A tyrosine projecting from a loop of the YdhG-like domain-containing protein is the most distinctive residue of the site considered here, and the binder, a nanobody, surrounds it with side chains from both its framework and its third complementarity-determining region (CDR3). Every statement about binding rests on a prediction, and the structures, like the outcomes, are computed rather than measured.

The target sequence is MEKMTVDEFVEAKVLTEYQPVVAMIRDLMKECAPDAEEVISYGLPAYRGNHLLAVISPTKKHITLAFARGVEFEDEYGLLQGVGKVSKHVKIKSLDTANEEALRYYINQALEFDAK

The starting nanobody is QVQLVESGGGLVQPGGSLRLSCAASGFTFSEFSTNWVRQPPGKGLEWVSDIGDDGGPTTYADSVEGRFTIIRDNDKKMVYLQMTSLKTEDTAVYYCARGDRFTDDGIYYFVPDYEGQGTQVTVSS

A model of the two together, with the target as the first chain:
Amino acid sequence: MEKMTVDEFVEAKVLTEYQPVVAMIRDLMKECAPDAEEVISYGLPAYRGNHLLAVISPTKKHITLAFARGVEFEDEYGLLQGVGKVSKHVKIKSLDTANEEALRYYINQALEFDAK
Amino acid sequence: QVQLVESGGGLVQPGGSLRLSCAASGFTFSEFSTNWVRQPPGKGLEWVSDIGDDGGPTTYADSVEGRFTIIRDNDKKMVYLQMTSLKTEDTAVYYCARGDRFTDDGIYYFVPDYEGQGTQVTVSS
């Protein structure tokens, strides 16, 4: 079967009002994790270093950015949610309400734990 | 430290059966759910099955339900994938993975933190 790109996923699966949020996340990943591989994994955009760093999950109400080792993160900004055994996530409802400083902070921790 | 090691892959005819194994070490295995995922040739990773930390509940991708069975043995720190009625479409590298699977507003996603090296399954005449 054909291999979908993240660009194709965004056009097909992300509501127009949330596409700028996904673009901002993709830009932050390029800035903070330039060596990470951007792929579709398990049907969703994902970022891989040595292991999975993060997954983008679009919904009708927000964009979820999930961190595979988020349970291990320090949470200075208090934005991490979830009851998973290993992962935590941030929900982003608009570009205007996004906290890019916090997202960089979380992405950098994902990289730190991935390097271990 | 965390290690997941798959084995049991091979070449099998359509309609055949195969049992994959995953050996876990370096963590408290009985506290985590375990997943099988696969990567068909030239495609991305897709989720296959999971099993809860106590042996239940189990869930399966629609494409394998009724043909594959996931089994765990906490005493041996092993997870198995019993595959039957194999199809050429099942050809893939199969990985054992630790991680979380959630729904988010009706959307399922899987976020593994560790995966094994994989074992190749080839279904061909």

Residues are numbered sequentially along each chain, without an antibody numbering scheme. The tyrosine, target Y42, lies against binder V37, L45, F110 and P112 and forms hydrogen bonds with E115 and, backbone to backbone, with L45. Elsewhere, CDR1 and CDR3 meet the target loop from G84 to S87, and CDR3 reaches across the strands carrying target L44, S57 and T64. Each round makes a replacement in the running best, which changes only when the variant ranks higher.

Were the binder to take on D113F, the predicted result would be a large loss of binding. The aspartate rests against target A68, R69 and V86, whereas the phenylalanine variant cannot be placed reliably on the target. A bulky, uncharged ring may be a poor substitute for a short acid beside an arginine. The starting design remains the running best.

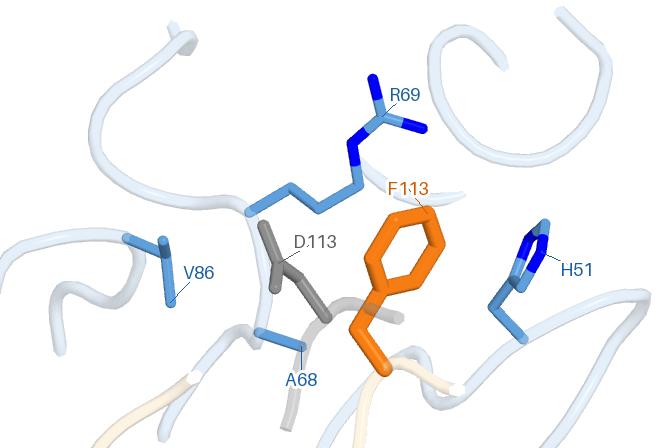
D113F is laid onto the earlier design's pose, with the old side chain in gray, the new one in orange, and target H51, A68, R69 and V86 in blue. Here and below, any dashes link polar atoms that lie close in one sampled model; the text counts only contacts that most of the models share.

As for D100W, the binder ends up with far worse predicted binding. D100 lies against target G84 and hydrogen-bonds to the backbone of K85, V86 and S87, as well as to the S87 side chain. The variant has no dependable pose, but a carboxylate is well suited to gathering the backbone amides of a loop, and an indole presumably cannot take over that role.

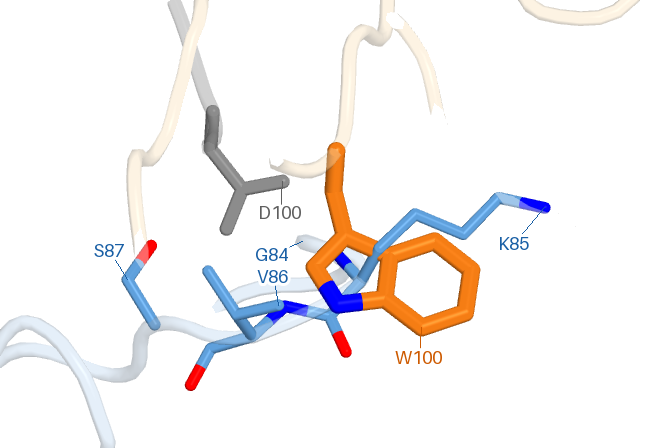
D100W is laid onto the earlier design's pose beside target G84, K85, V86 and S87.

It would seem that F110L leaves predicted affinity for the target lower. F110 is part of the enclosure around target Y42, and with leucine in its place the arrangement of the complex becomes uncertain. Leucine is still hydrophobic, which suggests that the flat aromatic face of phenylalanine matters here.

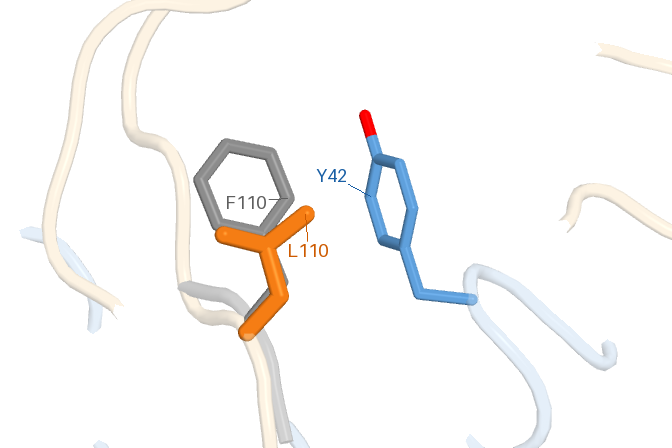
F110L is shown with target Y42.

F32Y is likely an improvement, according to the prediction. This CDR1 residue lies against target K85 and V86 both before and after the replacement, while binder Y114 loses its packing against target R69. An added hydroxyl could suit the polar surroundings of a lysine, although the contacts do not account for the gain. Y32 is carried forward in the running best.

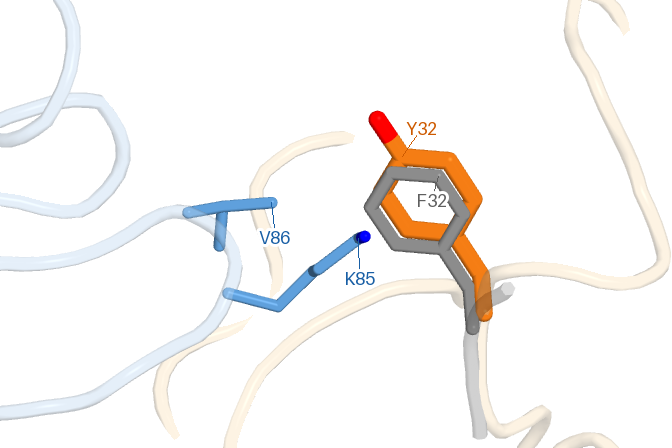
F32Y is shown with target K85 and V86.

The D113Y variant shows much poorer computed binding. In the running best, the aspartate sits against target A68 and V86; with tyrosine, no convincing complex emerges. Tyrosine fares much as phenylalanine does, so a polar tip apparently does not make up for the added bulk or the missing charge.

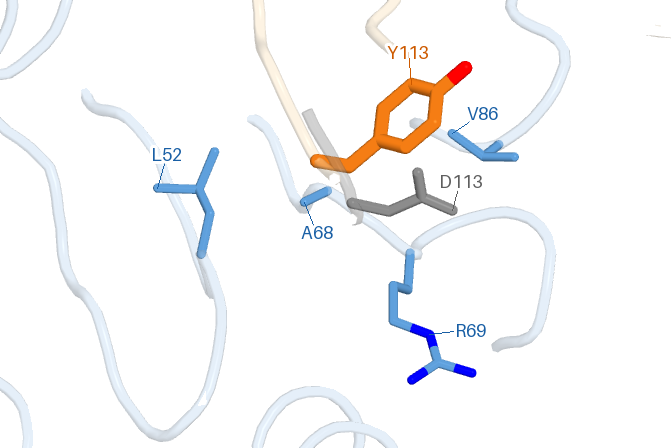
D113Y is shown with target L52, A68, R69 and V86.

After P57T, the binder is expected to show a gain in affinity over the running best. Neither proline nor threonine at this CDR2 position keeps a consistent contact with the target, so the interface offers no direct explanation. Releasing the backbone from the proline ring may let the loop settle more favorably. T57 joins Y32 in the running best.

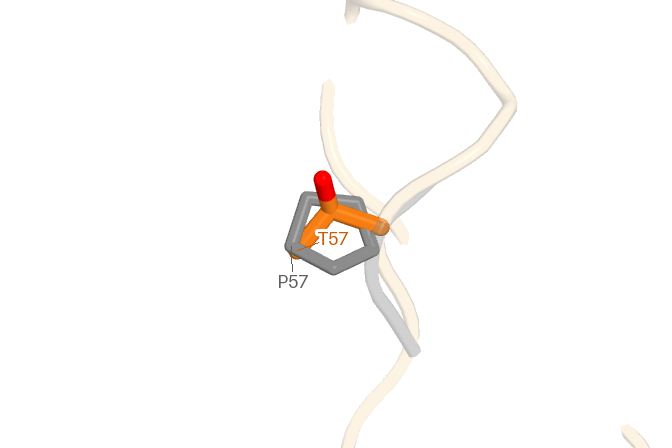
P57T is shown with no target residue close enough to be drawn.

Were the binder to adopt D100I, the modelled result would be a severe loss of binding. The aspartate now touches target K85 as well as G84 and retains its hydrogen bonds along that loop, whereas the isoleucine variant has no trustworthy placement. Isoleucine is much smaller than tryptophan, so the missing hydrogen-bond acceptors seem a better explanation than bulk alone.

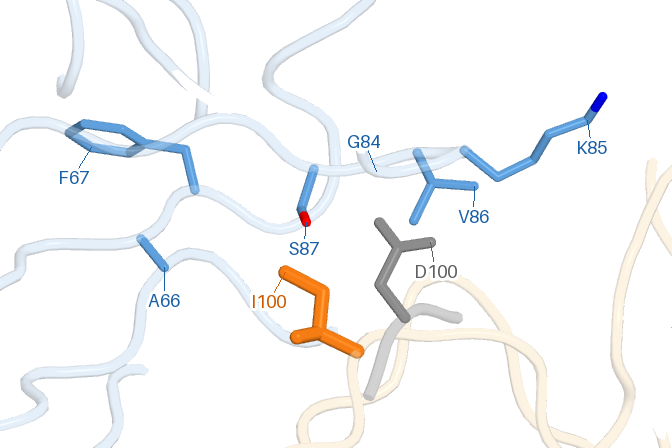
D100I is laid onto the earlier design's pose beside target A66, F67, G84, K85, V86 and S87.

As for D100G, the binder is predicted to end up binding far worse. Glycine removes the side chain that engages target K85, V86 and S87, and the position of the binder is left unresolved. Since glycine cannot crowd the site, the result points to the value of the carboxylate itself, though added flexibility in CDR3 may contribute.

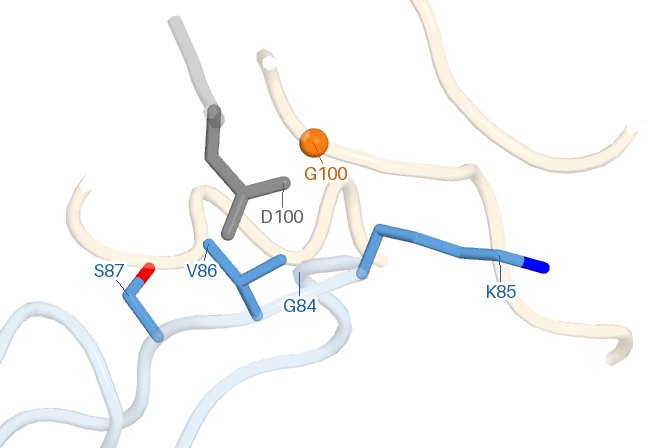
D100G is laid onto the earlier design's pose beside target G84, K85, V86 and S87.

Y32N would seem to leave computed affinity lower. Where tyrosine covers target K85 and V86, asparagine only grazes K85. A salt bridge appears between binder D53 and target K85, but it apparently does not compensate. Both phenylalanine and tyrosine can spread a ring over the valine and the aliphatic stem of the lysine, which asparagine is probably too small and polar to do.

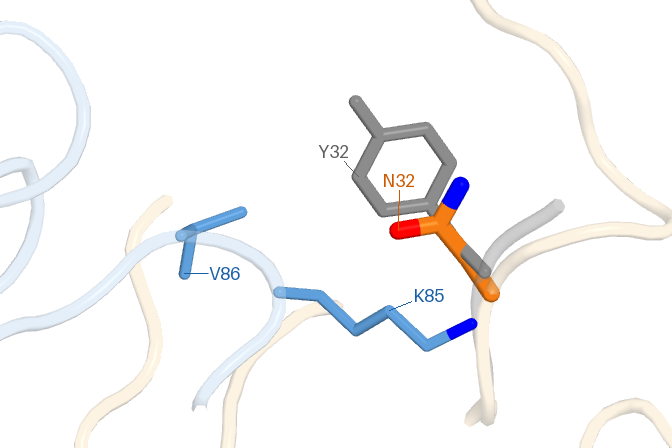
Y32N is shown with target K85 and V86.

D113H is likely a major setback for predicted binding. The fit of aspartate against target A68 and V86 gives way to a complex too uncertain to interpret. Histidine is smaller and more polar than phenylalanine, yet it is still a ring without a negative charge, so size and charge both remain possible causes.

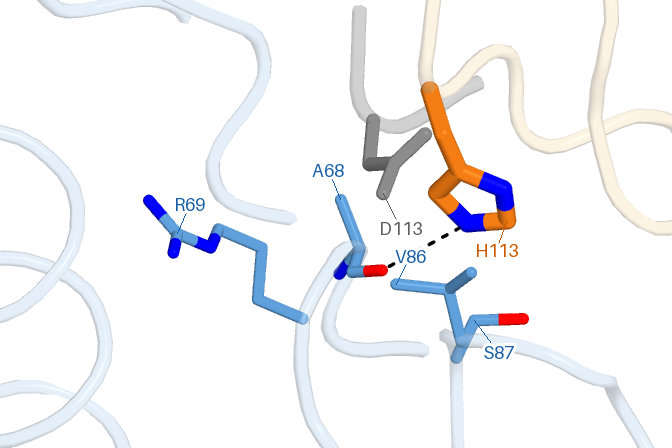
D113H is shown with target A68, R69, V86 and S87.

The V111Y variant shows far poorer binding in the prediction. Valine nestles against target A68 and S87, and no secure pose is found once tyrosine replaces it. These small target residues probably let CDR3 approach closely, leaving room for a compact branched side chain but little for a phenol ring.

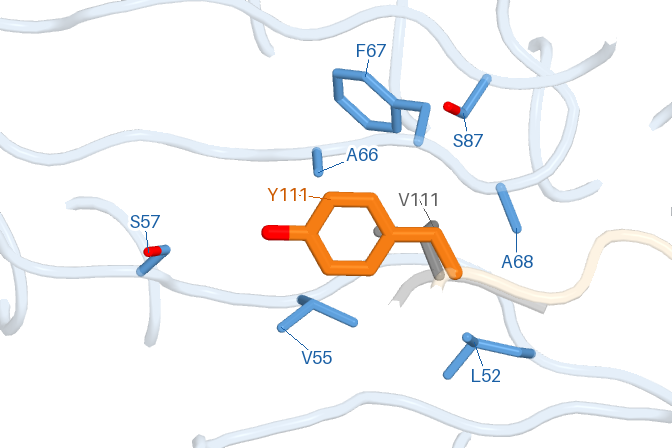
V111Y is shown with target L52, V55, S57, A66, F67, A68 and S87.

After D100K, the binder is expected to show a steep loss in affinity relative to the running best. Aspartate accepts hydrogen bonds from the target loop at K85, V86 and S87, while the contacts of lysine cannot be assigned with confidence. Its amine is a donor and would bring positive charge near target K85. Repulsion may therefore add to the defect shared with tryptophan, isoleucine and glycine, the absence of a carboxylate.

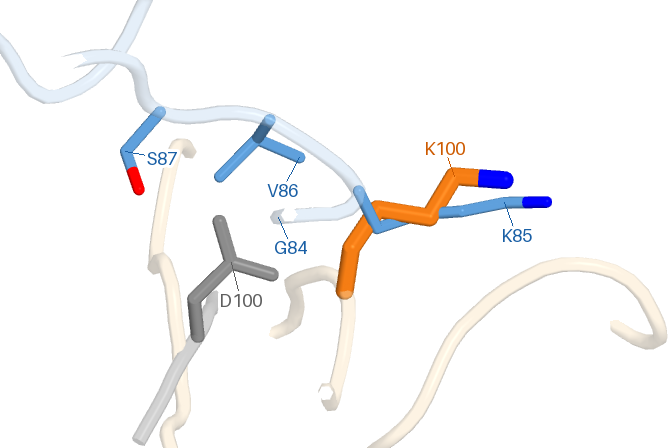
D100K is laid onto the earlier design's pose beside target G84, K85, V86 and S87.

Were the binder to take on F110L now, with Y32 and T57 present, the predicted result would be a large loss of binding. In this round leucine does lie against target Y42, as phenylalanine does, so the mere presence of the contact does not explain the difference. The losses in both backgrounds suggest that Y42 is better served by another aromatic ring than by a smaller aliphatic group.

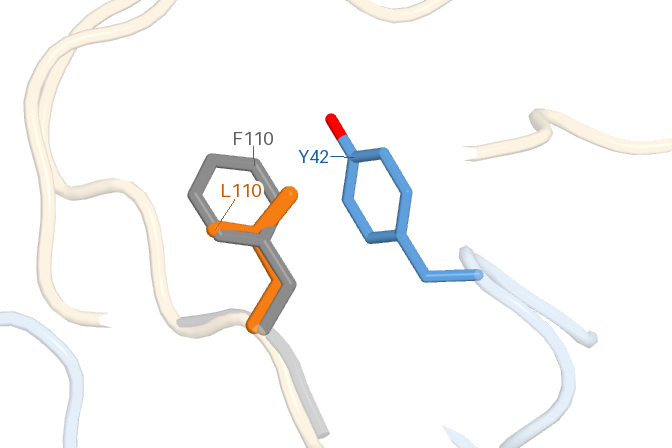
F110L is drawn beside target Y42.

As for D105T, the binder ends up, by prediction, binding about as well as before. Aspartate touches target T59, whereas threonine makes no lasting contact. Neighboring D104 also loses its contact with target T59 and its hydrogen bonds to H62 and T64. In exchange, binder D100 gains packing against target S87, binder F102 meets target V83, and binder Y108 forms a backbone hydrogen bond to target S57. These shifts may roughly cancel, and the running best keeps D105.

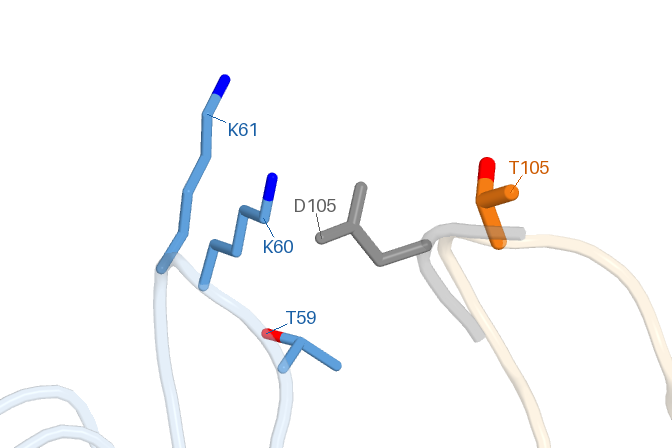
D105T is shown with target T59, K60 and K61.

It would seem that D113I leaves modelled affinity much lower. A hydrophobic residue might appear a natural partner for target A68 and V86, which the aspartate touches, yet the variant yields no reliable complex. The penalty thus extends beyond rings. All the replacements tried here are bulkier than aspartate and lack its charge, so the two effects cannot be separated.

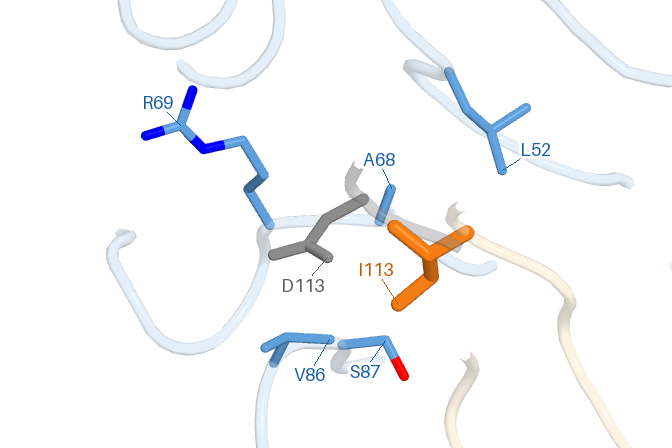
D113I is shown with target L52, A68, R69, V86 and S87.

Y109I is likely a large improvement in predicted binding. Isoleucine keeps the contacts that tyrosine makes with target L44 and S57, and the differences appear elsewhere in CDR3. Binder F102 moves from target G84 to H89, while binder D104 gives up its contact with target T59 and gains a salt bridge with K91. A compact aliphatic side chain plausibly fits better against these strands and lets the rest of the loop reseat itself. I109 is carried forward.

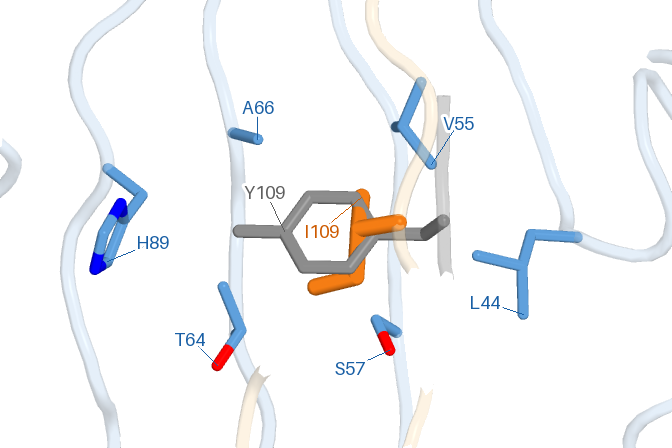
Y109I is shown with target L44, V55, S57, T64, A66 and H89.

The best design overall combines F32Y, P57T and Y109I. It ranks far above the starting design in predicted binding, and its interface is modelled with confidence.

Its sequence is QVQLVESGGGLVQPGGSLRLSCAASGFTFSEYSTNWVRQPPGKGLEWVSDIGDDGGTTTYADSVEGRFTIIRDNDKKMVYLQMTSLKTEDTAVYYCARGDRFTDDGIYIFVPDYEGQGTQVTVSS

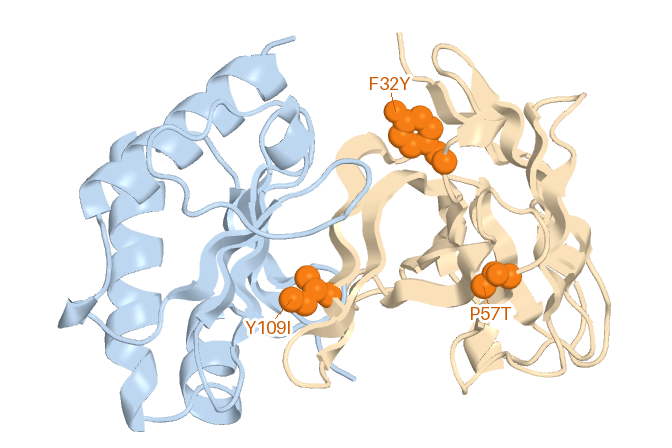
The whole final complex is shown with the target in pale blue, the binder in pale orange and the side chains that differ from the start as orange spheres.

The predictions favor a binder that encloses target Y42 while holding the target loop from G84 to S87. Around the tyrosine, they prefer aromatic F110 to leucine, alongside binder V37, L45, P112 and E115. Those supporting positions are untested, as are the salt bridge from E115 to target R48 and the contacts of binder Y114 with target H51 and R69. At the loop, the predictions favor aspartate at binder position 100 to accept backbone hydrogen bonds, and a ring at position 32, preferably tyrosine, to cover target K85 and V86.

Between these regions, the favored binder side chains are compact: isoleucine at 109 against target L44 and S57, valine at 111 against A68 and S87, and aspartate at 113 against A68 and V86. Position 105 tolerates threonine in the background tested, although in the final design its aspartate forms a salt bridge with target K61. Away from the interface, threonine is preferred to proline at binder position 57. The changes to avoid, on these predictions, are removing the aspartate at 100 or 113, giving up the ring at 32 or 110, and placing a bulky tyrosine at 109 or 111.